Interviewer: The target is a carboxypeptidase regulatory-like domain-containing protein from Bythopirellula: MVAAILTASCGGCGSSDRSVVTGHVIRADGSPLALARVIAVSSDGDKTAYASTDTDGSYEITLGSEARGIPPGTYSVYLIEDRGVEEGKMKRTIAKKYTDPNTSGLSIDVVAGESKVFDITTDPP

The starting nanobody, numbered sequentially along its chain, is: QVQLVESGGGLVQAGGSLRLSCAASGFIFSRNQMYWYRQAPGKEREWVAAIDPSGDLAEYADSVKGRFTISRDNAKNTVYLQMNSLKPEDTAVYYCYVILPDEYWGQGTQVTVSA

Backbone model:
């Protein structure tokens, strides 16, 4: 039995039950929400997945490992504008409700083996 | 294991230049925003610069804008800070930083700018 497992001893193998979640975050005026984080918290609270948004607002959520994708489950999503400015001096460019998973109104149902595109259009502040 | 290793610090005269590097490993570098912070003796750590995953968009603290340039090479998992027109007040330990679920800091590299 041990010999059959040697080919699977490499790290990062067996991620087929995870699903890649991507999307874009766009403001109501059509501008992309860059320099921000998309945060997904599993419904049982066990997992927090993260993404940074790119220049065009695109993102891909991970658990911070080298492996792609996140496990199946329901996730509450919230957004943090992280433009690197000093705390307390940054003016919000999206509605406050998006900053808290309990008020954002954003959720993702992740199903094993199914890539998901989750596009977000934000309300103004 | 997430690792951030800074290099390129040193002693330089005012008006001079230095280029810092931060080698990153243990996470998907090309999908994450990266940051530089610094801490001068007796002061709180302060943000210096941030760069988005592609490297196309950057932000700077007012005190360094126009003199410092953050960049990244996603093929080498490395973020850089080009520091020009250095002043004695730029003297600090410079830290590379990323936030995933948790915060990760490099060990820091000392920059000393003499008058």
């Amino acid at each position: 039995m041990v010999a059959a497992i040697l080919t699977a001893s490499c790290g990062g193998c067996g991620s087929s039950d995870r699903s890649v979640v991507t999307g874009h975050v766009i403001r109501a005026d059509g501008s992309p929400l860059a320099l921000a984080r998309v945060i997904a918290v599993s419904s049982d609270g066990d997992k927090t997945a993260y993404a940074s948004t790119d220049t065009d607002g695109s993102y891909e959520i991970t658990l911070g490992s080298e492996a792609r994708g996140i496990p199946p489950g329901t996730y509450s999503v919230y957004l943090i504008e992280d433009r690197g400015v000093e705390e307390g001096k940054m003016k919000r460019t999206i509605a406050k409700k998006y900053t808290d998973p309990n008020t954002s109104g954003l959720s993702i149902d992740v199903v094993a083996g199914e890539s998901k595109v989750f596009d977000i259009t934000t309300d103004p502040p | 294991q997430v690792q951030l290793v800074e290099s390129g610090g040193g002693l330089v005269q005012a008006g001079g230049s230095l280029r810092l590097s931060c080698a990153a490993s243990g996470f998907i570098f090309s999908r994450n925003q990266m940051y530089w912070y610094r801490q001068a003796p007796g002061k709180e750590r302060e943000w210096v610069a941030a760069i988005d995953p592609s490297g196309d968009l950057a932000e700077y603290a007012d005190s360094v804008k126009g003199r410092f340039t953050i960049s990244r090479d996603n093929a080498k998992n490395t973020v850089y800070l080009q520091m020009n027109s250095l002043k004695p007040e730029d003297t600090a330990v410079y830290y590379c930083y990323v936030i995933l679920p948790d915060e990760y800091w490099g060990q820091g590299t000392q920059v000393t700018v003499s008058a």

Every structure and binding outcome here is predicted, not measured.

What does Gly26Leu/Phe27Leu in the binder's CDR1 do?

Designer: It is strongly disfavored by the calculation. Both original residues only graze target Gly64 and Glu66, and the candidate has no reliable pose. Such faint contacts explain little; the loop may need glycine's flexibility or phenylalanine's ring to hold its shape.

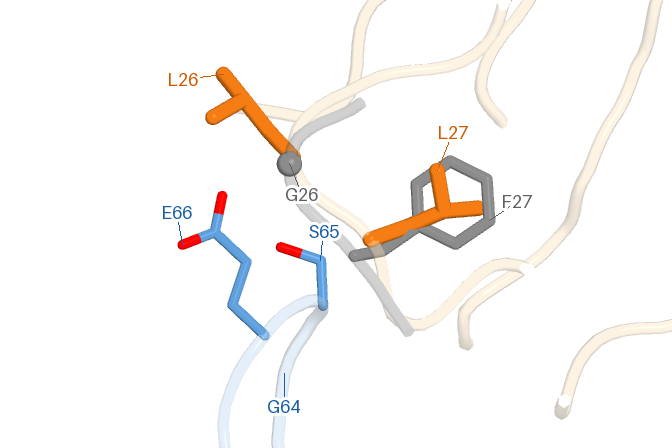
Gly26Leu/Phe27Leu near target Gly64 and Glu66, with old side chains gray, new ones orange and target residues blue. Dashes in these pictures mark polar contacts in a single prediction; the description keeps to bonds found in a majority of the models.

Interviewer: What about Leu100Pro in CDR3?

Designer: That is expected to reduce affinity. Binder Leu100 makes a backbone hydrogen bond to target Tyr50, whereas proline only rests against that residue. Proline lacks an amide hydrogen and restricts the backbone, either of which could cost the bond.

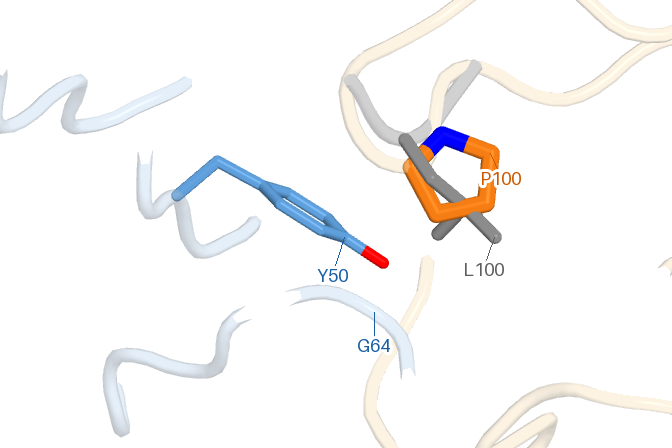
Leu100Pro beside target Tyr50 and Gly64.

Interviewer: And Asp52Tyr/Asp56His in CDR2?

Designer: The pair is predicted to be highly deleterious. Binder Asp52 hydrogen-bonds to target Thr55, and binder Asp56 leans on the same threonine. The candidate cannot be placed confidently, perhaps because bulky rings do not fit this compact polar turn.

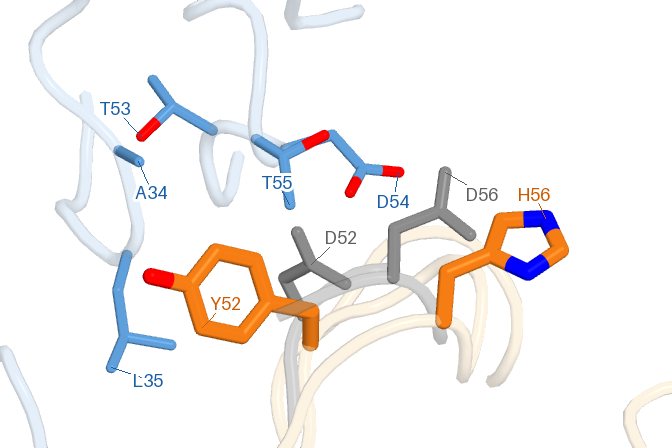
Asp52Tyr/Asp56His near target Leu35, Asp54 and Thr55.

Interviewer: How does Ile28Thr/Pro101Val, spanning CDR1 and CDR3, fare?

Designer: It is computed to be very unfavorable. In the template, Ile28 lies against target Glu66 and Pro101 against target Tyr50. No dependable complex emerges afterward, and neither substitution can be blamed individually.

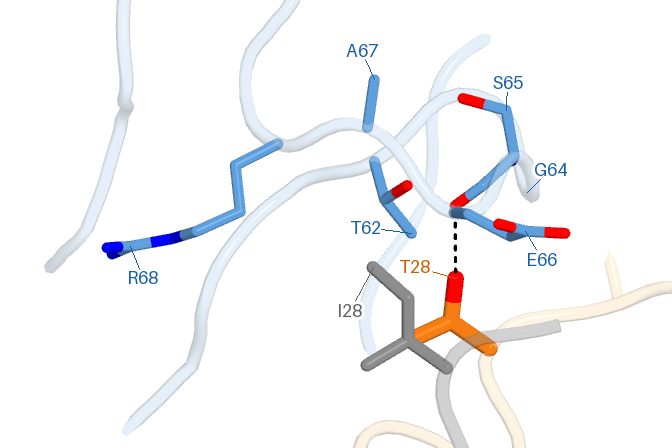
Ile28Thr near target Thr62, Ser65 and Glu66.

Interviewer: What happens with Phe27Lys/Arg31Tyr in CDR1?

Designer: A large drop in affinity is expected. Binder Arg31 forms a salt bridge with target Glu60, which tyrosine cannot reproduce, while lysine puts a charge in place of a ring that hardly meets the target. Either could explain why the pose becomes uncertain.

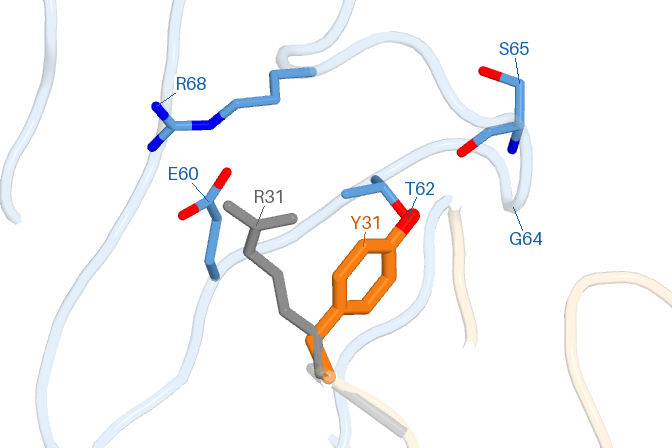
Arg31Tyr overlaid on the template's pose, near target Glu60 and Arg68.

Interviewer: What about Asp56Gly/Pro101Val, in CDR2 and CDR3?

Designer: This candidate is favored by the calculation and replaces the starting design as the template. Binder Val101 keeps the contact with target Tyr50 and also reaches Thr48, while binder Gly56 largely lets go of target Thr55. Elsewhere, binder Arg31 loses its bridge to target Glu60 but also moves clear of the like-charged Arg68. Broader nonpolar packing or less negative charge facing an acidic surface may help, though the two are not separated here.

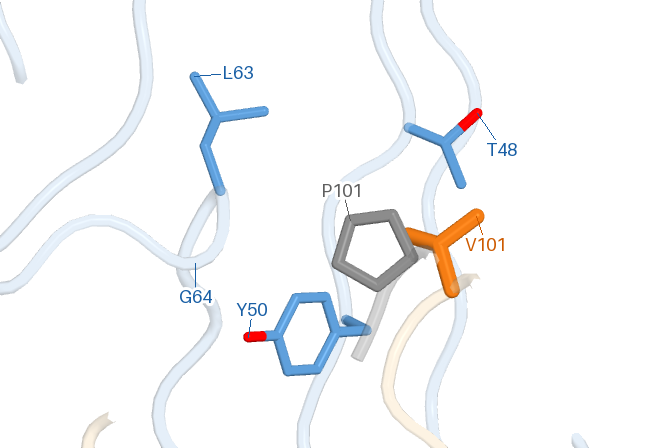
Pro101Val beside target Thr48 and Tyr50.

Interviewer: How does Asp52Asn/Ser54Asp in CDR2 compare?

Designer: It is predicted to be neutral, so the template stays. Binder Asn52 removes a negative charge near target Asp54, but the new aspartate at binder position 54 puts one back. Both positions still hydrogen-bond to target Thr55, and binder Arg31 regains its salt bridge. The repulsion may simply have moved.

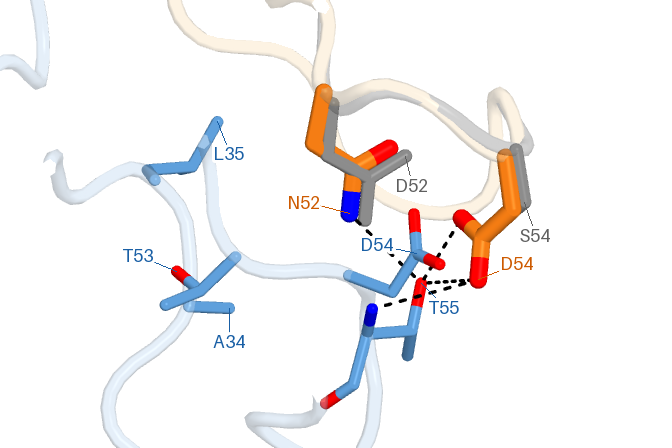
Asp52Asn/Ser54Asp near target Asp54 and Thr55.

Interviewer: And Asn32Lys in CDR1?

Designer: The calculation strongly disfavors it. Binder Asn32 only brushes target Tyr50 and Ser52, yet lysine leaves no trustworthy pose. A long, charged side chain may lack room there or disturb the loop.

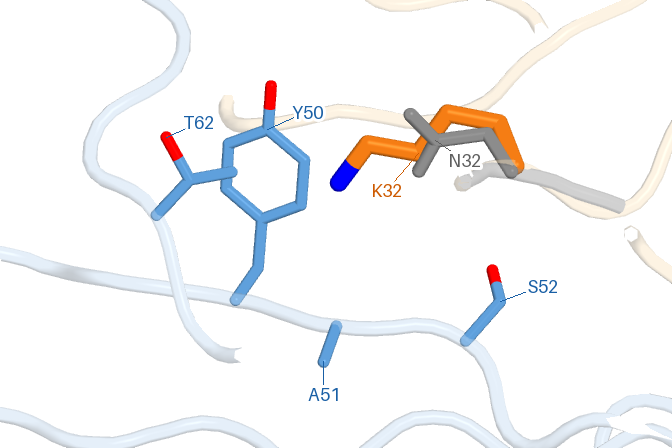
Asn32Lys overlaid on the template's pose, near target Tyr50 and Ser52.

Interviewer: What comes of Gln33Val/Pro53Glu, in CDR1 and CDR2?

Designer: Affinity is expected to fall sharply. Binder Gln33 touches target Leu35 and hydrogen-bonds with Ser52 and the backbone of Asp82, while binder Pro53 lies along target Ser52, Thr53 and Asp54. The new contacts are uncertain, but valine has no polar tip and glutamate would bring another acid toward target Asp54, so both are plausible liabilities.

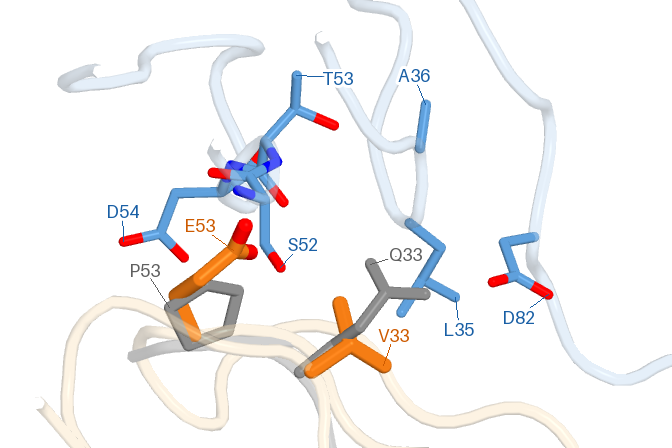
Gln33Val/Pro53Glu overlaid on the template's pose, near target Leu35, Ser52, Asp54 and Asp82.

Interviewer: What does Phe27Gln in CDR1 do alone?

Designer: It is predicted to be severely deleterious, with no convincing pose. Binder Phe27 has no consistent target contact in this template, so the interface offers no explanation. Candidates with leucine, lysine or glutamine here all fare badly, suggesting that the ring supports CDR1 from within.

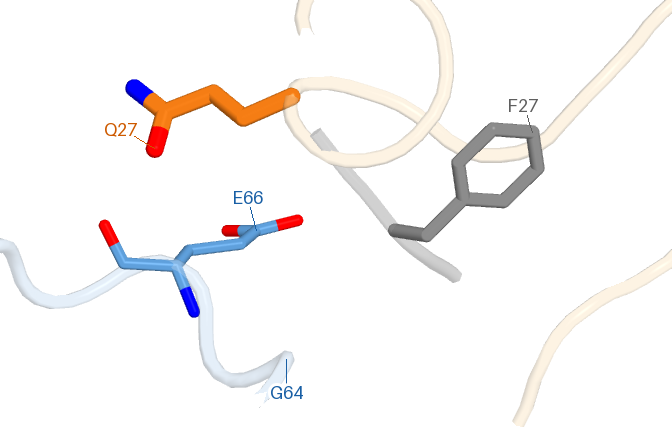
Phe27Gln overlaid on the template's pose, with target Gly64 and Glu66.

Interviewer: And Gln33Phe, in the same loop?

Designer: That is computed to be highly unfavorable, and the binder's placement becomes unreliable. Phenylalanine cannot replace glutamine's hydrogen bond to the backbone of target Asp82, and its rigid ring may crowd the space by target Leu35 and Ser52.

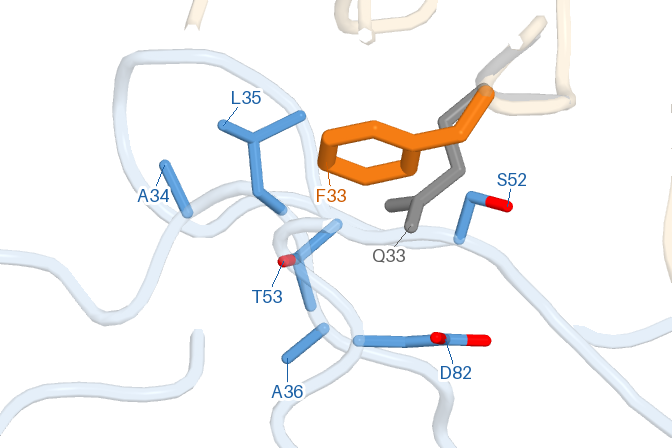
Gln33Phe overlaid on the template's pose, near target Leu35, Ser52 and Asp82.

Interviewer: How about Pro53Lys in CDR2?

Designer: It is disfavored by the calculation. Lysine touches target Asp54 and hydrogen-bonds to the backbone of Ser52, but gives up proline's packing against Ser52 and Thr53. Binder Gln33 also loses its backbone hydrogen bond to target Ser52. A complementary charge apparently does not make up for the poorer fit.

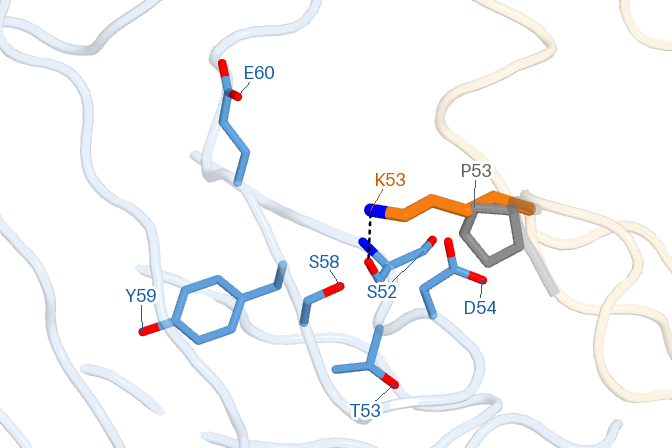
Pro53Lys beside target Ser52, Thr53 and Asp54.

Interviewer: What is the effect of Ile99Met in CDR3?

Designer: It is expected to enhance affinity and is carried forward. Both side chains rest against target Arg37, but flexible, unbranched methionine may follow the arginine's long side chain more closely. Binder Arg31 also recovers its salt bridge to target Glu60, along with its proximity to Arg68, so the gain may be partly indirect.

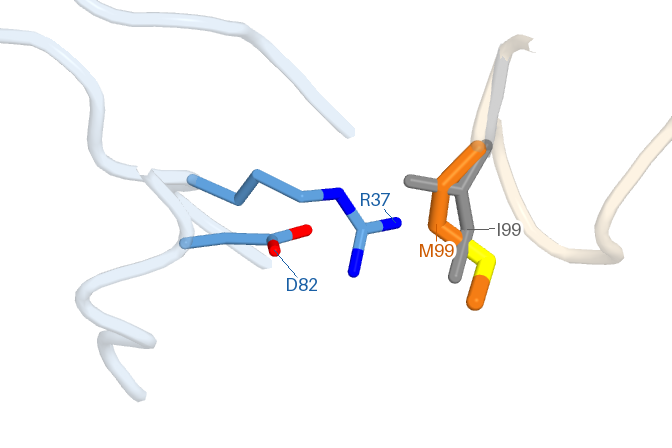
Ile99Met near target Arg37 and Asp82.

Interviewer: And Gln33Asn/Asp52Thr, in CDR1 and CDR2?

Designer: The pair is predicted to be beneficial and joins the template. The shorter binder Asn33 hydrogen-bonds to the backbone of target Ala36 instead of Asp82, keeping its contacts with Leu35 and Ser52. Binder Thr52 replaces a like-charge encounter with target Asp54 by a hydrogen bond, and still bonds to Thr55.

Nearby, binder Ala50 now meets target Leu35, and the backbones of binder Gly56 and Leu57 bond to target Thr55. In exchange, binder Tyr35 loses a hydrogen bond to target Asp82, and binder Pro53 loses some packing. Small, uncharged polar groups seem to suit this patch, though neither substitution can take sole credit.

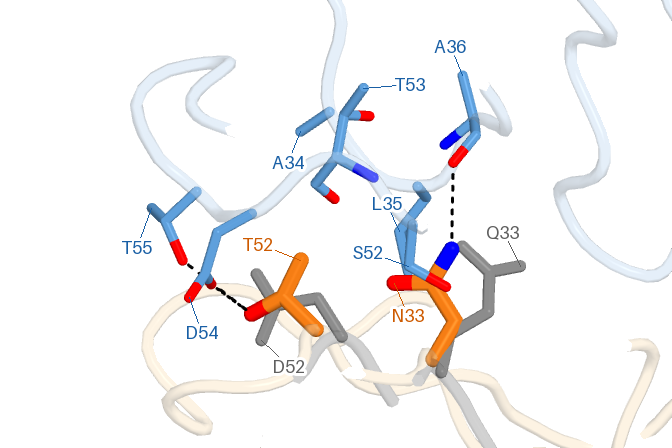
Gln33Asn/Asp52Thr near target Leu35, Ala36, Asp54 and Thr55.

Interviewer: What does Ile28Leu/Leu57Ser, in the same loops, change?

Designer: Predicted affinity is essentially unchanged, and the template stays. Binder Leu28 extends from target Thr62 across Gly64, Ser65 and Glu66, and binder Ser57 adds a hydrogen bond to target Thr55. However, binder Ser54 and Gly56 lose their bonds to that threonine, so gains and losses may cancel.

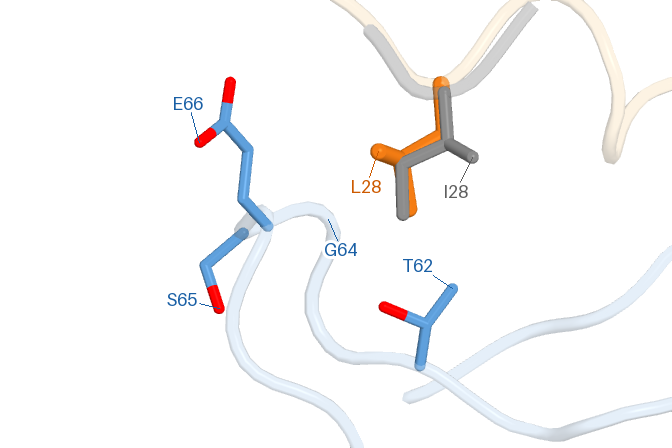
Ile28Leu near target Thr62, Gly64, Ser65 and Glu66.

Interviewer: How does Ile28Thr/Gly56Asp, also in CDR1 and CDR2, fare?

Designer: It is computed to be neutral and is not kept. Binder Thr28 trades isoleucine's packing against target Thr62 for a glancing touch on Ser65. Binder Asp56 rests against target Thr55 in place of glycine's backbone hydrogen bond. Both positions seem tolerant here, so the poor result for Ile28Thr/Pro101Val may reflect that particular combination and background.

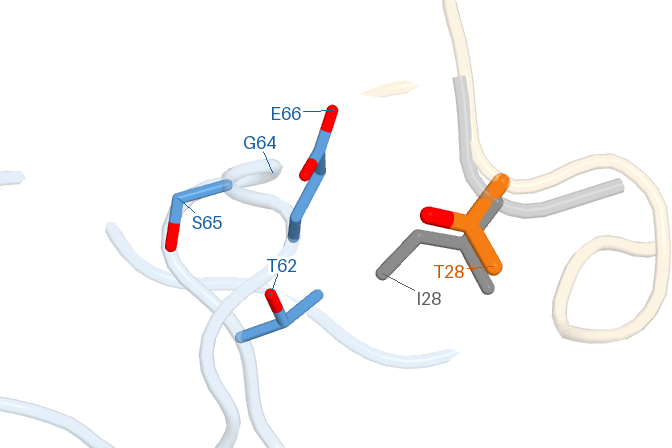
Ile28Thr near target Thr62 and Ser65.

Interviewer: Which design comes out best overall?

Designer: The one carrying Gln33Asn/Asp52Thr/Asp56Gly/Ile99Met/Pro101Val, which the calculation strongly favors over the start and places confidently on the target: QVQLVESGGGLVQAGGSLRLSCAASGFIFSRNNMYWYRQAPGKEREWVAAITPSGGLAEYADSVKGRFTISRDNAKNTVYLQMNSLKPEDTAVYYCYVMLVDEYWGQGTQVTVSA

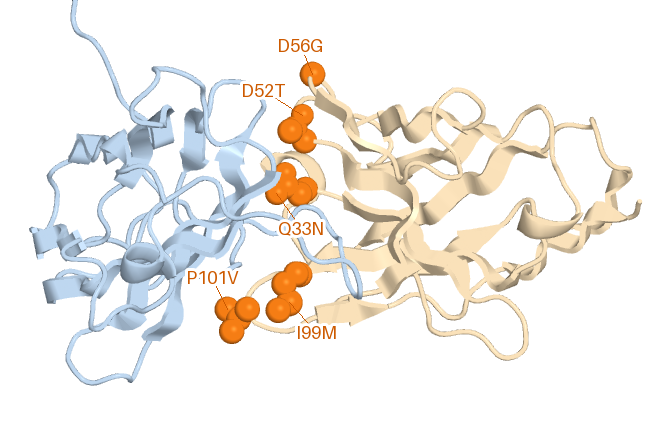
The whole final complex, with the target pale blue, the binder pale orange and side chains that differ from the start as orange spheres.

Interviewer: What does this target want from a binder?

Designer: The predictions favor compact, uncharged hydrogen-bonding groups around target Leu35, Ala36 and the stretch from Ser52 to Thr55. Binder Asn33, Thr52 and Ser54 supply them, supported by Pro53 and the backbone at positions 56 and 57. In CDR3, they favor nonpolar side chains: Met99 against target Arg37, Val101 against target Thr48 and Tyr50, and between them Leu100, whose backbone now bonds to target Arg37.

Around this center, binder Arg31 and Glu59 form salt bridges with target Glu60 and Arg83, respectively. The aromatic binder residues Tyr35 and Trp47 cover the target loop from Asp82 to Val85, although they and Glu59 are untested by substitution.

The predictions argue against replacing binder Phe27, and against lysine at 32 or 53, phenylalanine at 33 or proline at 100. Less certainly, because the evidence comes from paired substitutions, they also discourage bulky rings or acids facing target Asp54 and Thr55.